The starting design is a 63-residue minibinder whose two helices lie against the helices of its target, a DUF4164 family protein from Lichenibacterium.

Target sequence: MQPRTADRAARDAESLVAVIDAQRAEQRNAESLLSRLWEARDALRARGSEEARTRLEGLDRDIAAVAARVKQALKLQGELTMQLGQGRSDRGVSAG

Starting binder: MSDELWDRYEASIKDNIEFLEDMAARLEASGPDVDPEIVEIVRDIARFQREYYAEFKRRRAAA

This is the structural model for those sequences.
């Protein structure tokens, strides 16, 4: 086990934590945006006009796209978290 | 950290910024039926992502 390998693992862990934190922030921002888009959709539905119906189609596409990006962020966050856990476990286990 | 994960995360950030900026432009062009505050929120999120992307690039270049 080389000292450079341990140093690299430590730098990788710090980078993973930073990326995970950024992904959590992105997820929270996207979920807040979804909430506001749902409110806008409700307001358009309440009008009931044919013009509102056309705009609802575009808004529904945007809602679906934002939701898909939240799902993608969660998937990437999970992969990074798993990699972080493996790196930490390797360092902790070597002491036992 | 694998170059593949770095690449996937970078691509995800860039794609998200492009989507948000395009969405804000489309909502603004749709006129007053969409609350202008929503356009501002979308642009604020895009700005936050751009600031983080600059930090991400600095961190990756230093690695």
């Amino acid at each position: 086990m080389q000292p450079r390998t341990a140093d690299r693992a430590a730098r990788d862990a710090e980078s993973l934590v930073a990326v995970i934190d950024a992904q959590r922030a992105e997820q929270r921002n996207a979920e807040s945006l979804l909430s506001r888009l749902w409110e806008a959709r409700d307001a358009l539905r309440a009008r009931g006009s044919e013009e509102a119906r056309t705009r609802l189609e575009g808004l529904d596409r945007d809602i679906a796209a934002v939701a898909a990006r939240v799902k993608q962020a969660l998937k990437l966050q999970g992969e990074l978290t798993m990699q972080l856990g493996q790196g930490r476990s390797d360092r902790g286990v070597s002491a036992g | 950290m694998s170059d593949e994960l770095w690449d996937r995360y970078e691509a995800s950030i860039k794609d998200n910024i492009e989507f948000l900026e395009d969405m804000a432009a489309r909502l603004e062009a749709s006129g007053p039926d969409v609350d202008p505050e929503i356009v501002e929120i979308v642009r604020d999120i895009a700005r936050f992502q751009r600031e983080y992307y600059a930090e991400f690039k600095r961190r990756r270049a230093a690695a």

The binder's first helix sets W6 and Y9 against target V19, then F19 and M23 against target V66. Its connecting loop passes target R47 and R55, and its second helix runs back along target R36, L33, A25 and A22. All structures and binding outcomes here come from computational prediction, with nothing measured. Each mutant is made from the incumbent, the best design so far, and compared with it.

The first mutant is W6Y+I38R. Binder W6 rests on target S15 and V19, and binder I38 on target R36. The pair is predicted to hurt binding badly, and no reliable bound arrangement emerges. A smaller ring may lose packing, and the new arginine may be repelled by target R36, but neither swap can be blamed alone. Both are dropped.

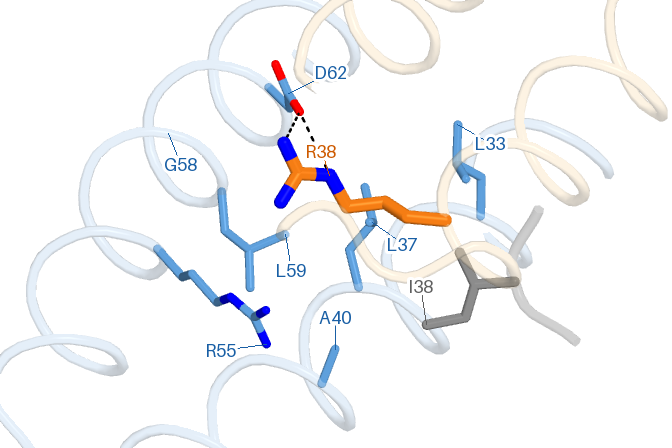
I38R near target L33, L37, R55 and D62, with the old side chain gray, the new one orange and target residues blue. The close-ups each come from a single predicted structure, whose polar contacts are dashed; a bond that most other predictions lack is treated as absent in the text.

I41T changes a second-helix isoleucine that lies against target R36. After this swap, the binder is expected to bind more loosely. Threonine only grazes the arginine, probably because it is too short and polar to cover that side chain's hydrocarbon stretch. The binder keeps I41.

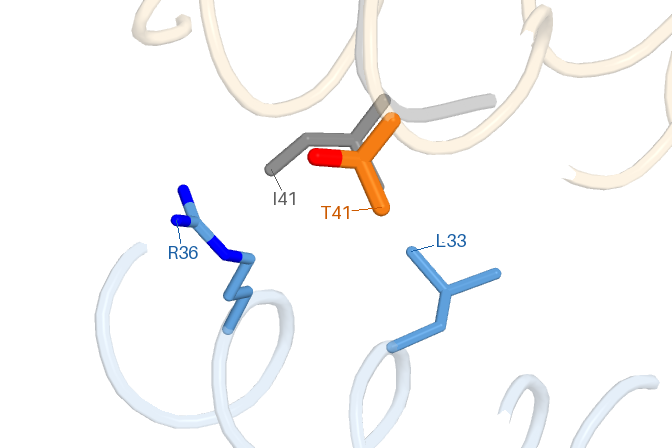
I41T beside target L33 and R36.

L27Y replaces a first-helix leucine that scarcely reaches target D62. Judged against the incumbent, this mutant's predicted hold is firmer. Tyrosine lies against D62 and hydrogen-bonds to it, so added reach and a hydrogen-bond donor plausibly explain the gain. Binder I38 also picks up target L37, while binder M23 and R59 lose some packing. L27Y joins the incumbent.

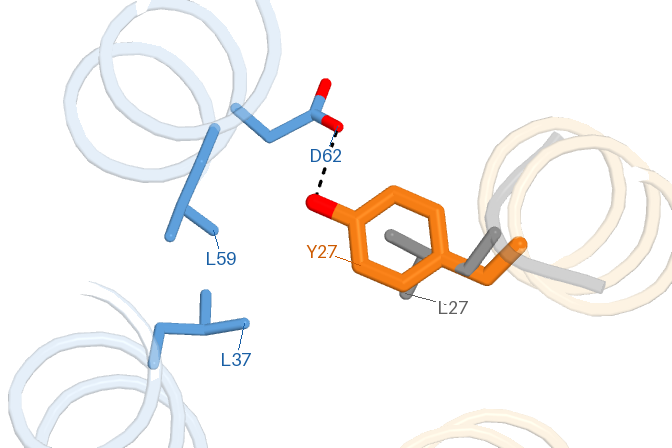
L27Y with target L37, L59 and D62.

I38A trims the binder side chain now resting on target R36 and L37. In the prediction, this hurts binding. Alanine merely brushes target L33 and R36, and a new contact between binder I41 and target L33 apparently cannot replace the missing hydrophobic bulk. The isoleucine stays.

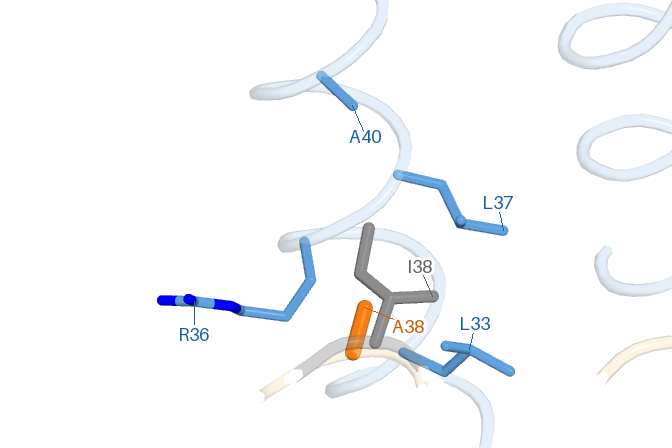
I38A among target L33, R36, L37 and A40.

M23R+I45H alters both helices: binder M23 touches target L37 and D62, and binder I45 touches target N29 and L33. With these swaps, the binder is expected to bind far more loosely, and it cannot be placed on the target with confidence. Polar groups may be poor partners for the two target leucines, though the swaps' effects cannot be separated. Neither is kept.

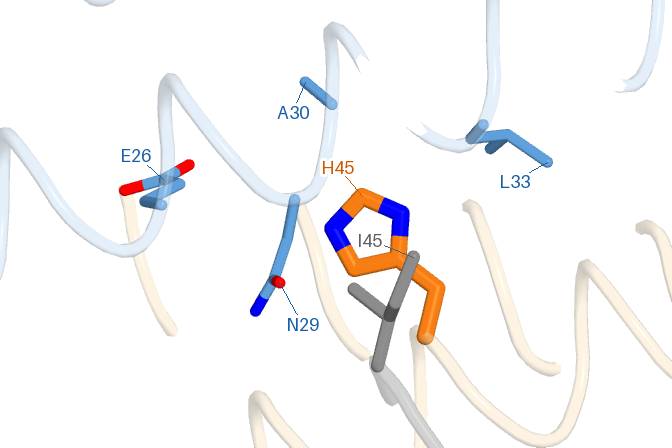
I45H near target E26, N29, A30 and L33.

R26E reverses the charge of a binder arginine that forms a salt bridge with target D62. The modelled hold is far looser than the incumbent's. The glutamate sits near the aspartate, so a lost attraction, probably compounded by repulsion, is the likely cause. The binder retains R26.

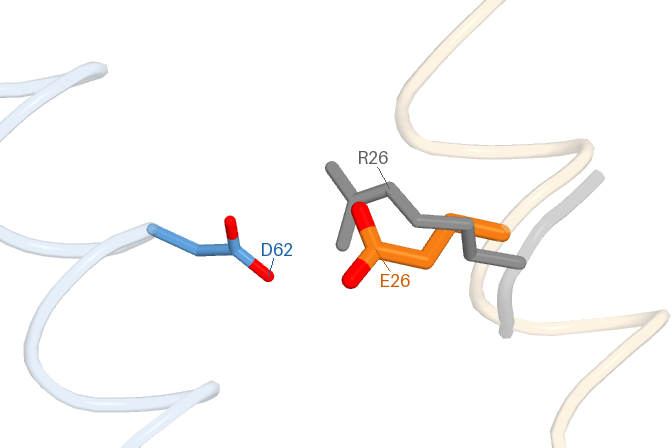
R26E beside target D62.

S12A+Y27L changes a first-helix serine that grazes target L76 and removes the tyrosine bonded to target D62. The combination is computed to hurt binding. Alanine finds no lasting contact, leucine hardly reaches D62, and binder I38 loses target L37. Undoing the earlier tyrosine gain could explain this, although S12A may contribute. The incumbent stands.

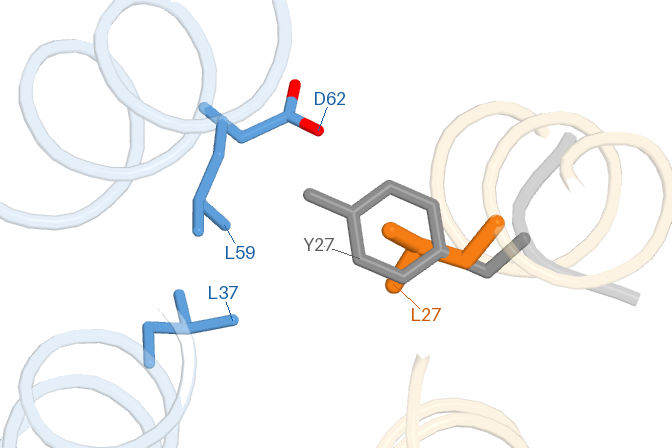
Y27L with target L37, L59 and D62.

L5P+S30G acts at opposite ends of the first helix. Binder L5 lies against target L80 and Q83, while binder S30, in the loop, lightly touches target R55. After these swaps, the binder is predicted to bind much more tightly. Proline keeps the Q83 contact, and glycine still only skims R55. Binder S2 gains a backbone hydrogen bond to target Q83, and binder W6 gains target S15 and L80, though a few other contacts lapse. Proline is often tolerated in a helix's first turn and may reseat this end, while glycine may relax the loop. Their shares are unknown, and both enter the incumbent.

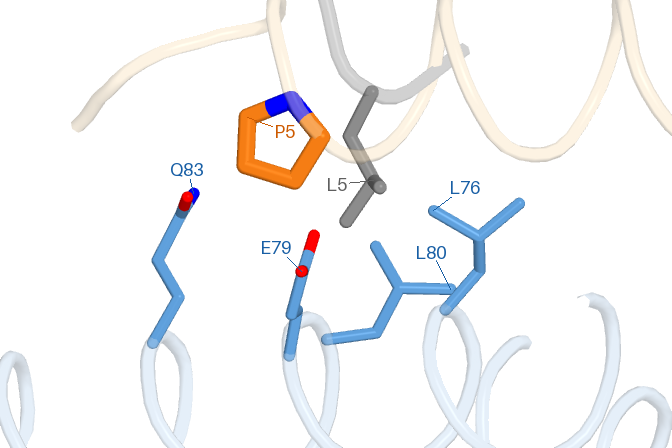
L5P near target L76, E79, L80 and Q83.

S2L replaces the binder serine that now makes that backbone bond to target Q83. Against the incumbent, the predicted grip is looser. Leucine has no stable partner, binder W6 and Y9 shift their packing, and binder R8 loses its salt bridge to target E79. A small polar residue may help position this end of the chain, and the serine stays.

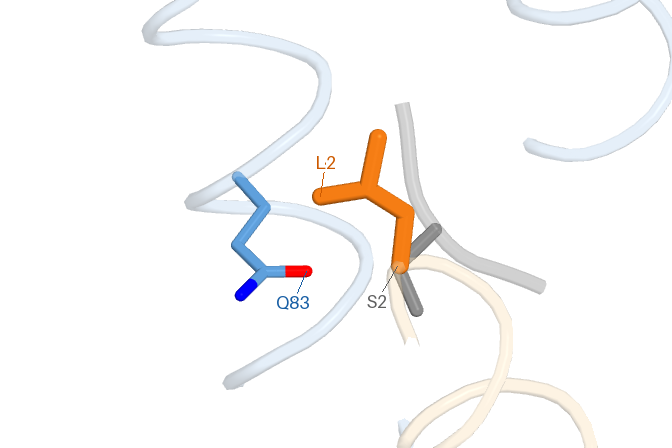
S2L beside target Q83.

V34E puts an acid in the binder's loop, where valine just reaches target R55. The swap is predicted neither to help nor to hurt binding. Glutamate forms a salt bridge with R55, while binder Q49 loses packing against target E26. The new charge pair may only repay the cost of shedding water. The swap is not kept.

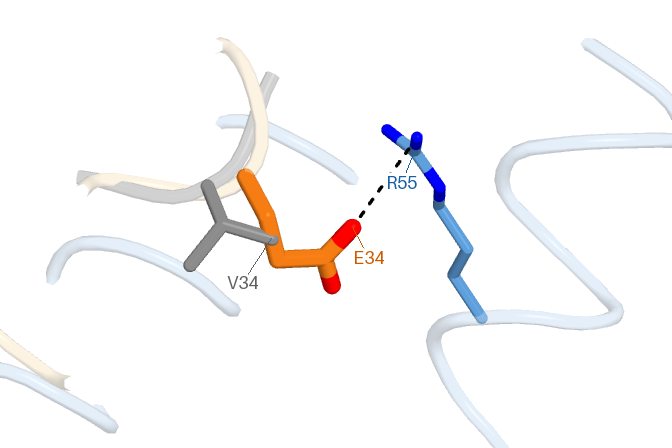
V34E beside target R55.

G30E+Y52R changes the loop glycine skimming target R55 and a second-helix tyrosine resting on target A22. Afterward, the binder is expected to bind about as before. Glutamate remains marginal to R55. Arginine keeps A22 and adds a hydrogen bond to target Q23 and a salt bridge to target E26. Binder D35, however, loses its bridge to target R36, so gains and losses may cancel. The incumbent is unchanged.

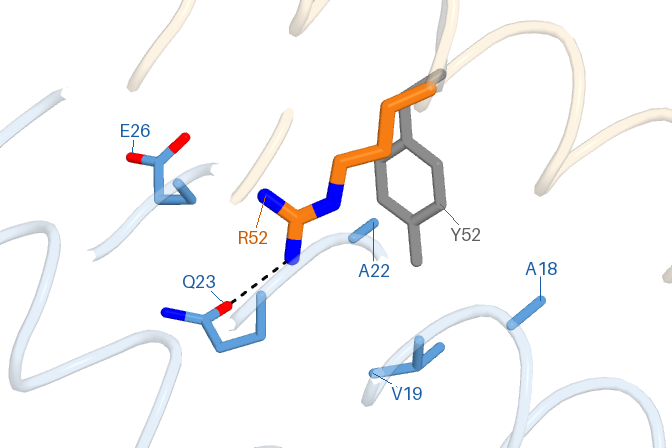
Y52R with target A18, V19, A22, Q23 and E26.

S12H+P32L replaces the serine grazing target L76 and a loop proline with no lasting target contact. This mutant's computed hold is firmer than the incumbent's. Histidine hydrogen-bonds to target E26 and nestles against target R69, Q72, A73 and L76, while binder N16 and Q49 give up their bonds to E26. Leucine lightly touches target L37, A40, L44 and L59. Histidine filling an underused space is an appealing explanation, but neither swap is tested alone. Both are carried forward.

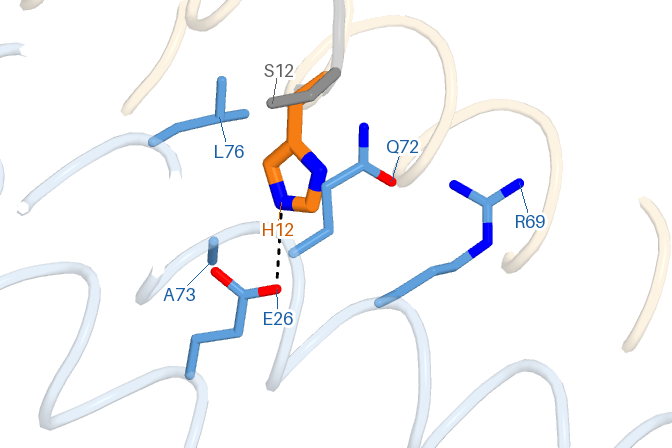
S12H among target E26, R69, Q72, A73 and L76.

R26E+E37D involves two salt bridges, from binder R26 to target D62 and from binder E37 to target R36. The pair hurts predicted binding. Aspartate preserves the bridge to R36, but the new glutamate has no steady partner. Together with the result for R26E alone, this points to the lost D62 bridge as the likely cost. Both swaps are discarded.

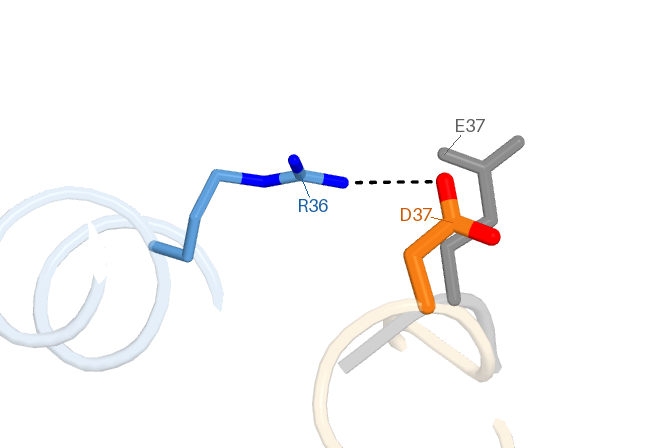
E37D beside target R36.

A62R changes an alanine near the binder's C terminus that makes a backbone hydrogen bond to target R11. After the swap, modelled binding is much as before. The bond disappears and the arginine sits near the like-charged R11, which suggests that this end contributes little. The alanine stays.

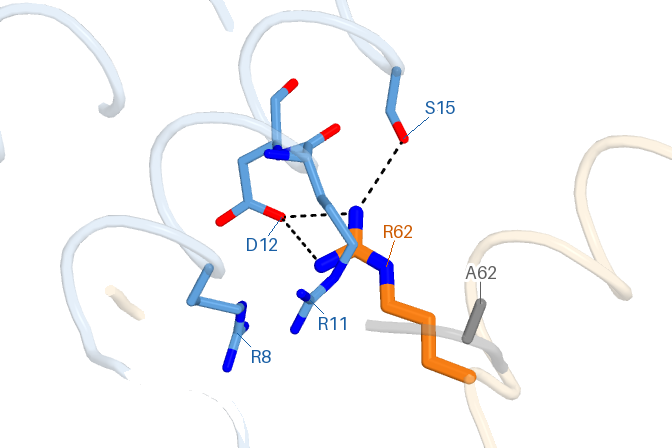
A62R near target R8, R11, D12 and S15.

F48Y adds a hydroxyl to the second-helix ring lying on target A25. Compared with the incumbent, the predicted hold is neither firmer nor looser. Tyrosine keeps the same contact, and binder V34 gains target L44. The ring seems to do the work with or without the hydroxyl, and the binder keeps F48.

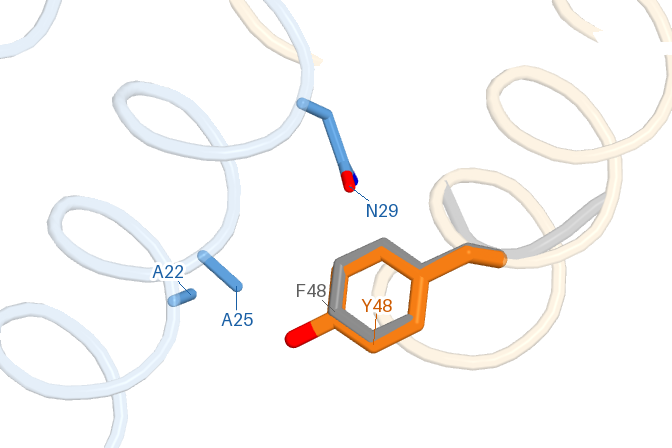
F48Y with target A22, A25 and N29.

D3L+D15E changes two first-helix aspartates: binder D3 forms a salt bridge with target R8, and binder D15 now scarcely meets target R69. Together, the swaps neither help nor hurt predicted binding. Glutamate bridges to R69 and binder N16 gains hydrogen bonds to target E26 and R69, but leucine finds no partner and binder S2 loses its bond to target Q83. The trade appears roughly even, and neither swap is kept.

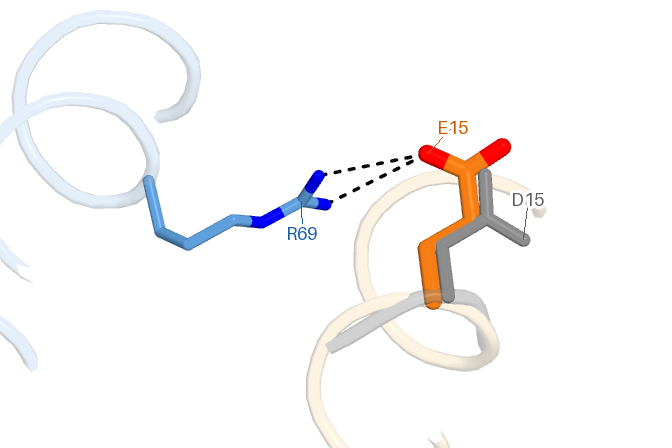
D15E beside target R69.

The best design overall is therefore L5P+S12H+L27Y+S30G+P32L. It is predicted to bind far better than the starting design, with a confidently modelled interface.

Final binder: MSDEPWDRYEAHIKDNIEFLEDMAARYEAGGLDVDPEIVEIVRDIARFQREYYAEFKRRRAAA

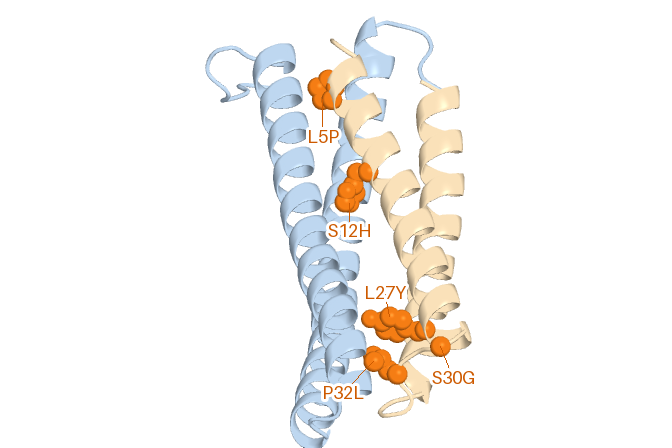
The whole final complex, with the target pale blue, the binder pale orange and side chains that differ from the start as orange spheres.

Against this target, the predictions favor a hydrophobic strip bordered by well-placed polar groups. The clearest preferences surround target D62, which is best served by a positive arginine at binder position 26 and a hydrogen-bonding tyrosine at 27. Binder positions 38 and 41 favor bulky aliphatic side chains over target L33, R36 and L37, and paired swaps suggest keeping binder 23 and 45 nonpolar too.

Near target L80 and Q83, the favored binder has serine at 2 and retains tryptophan at 6. Proline at 5 with glycine at 30 is supported as a pair, as is histidine at 12 with leucine at 32. Extra salt bridges from binder positions 15, 34 and 52 bring no net predicted gain in the mutants that carry them. The predictions argue against an acid at binder 26, a leucine at 2, and smaller or more polar side chains along the hydrophobic strip.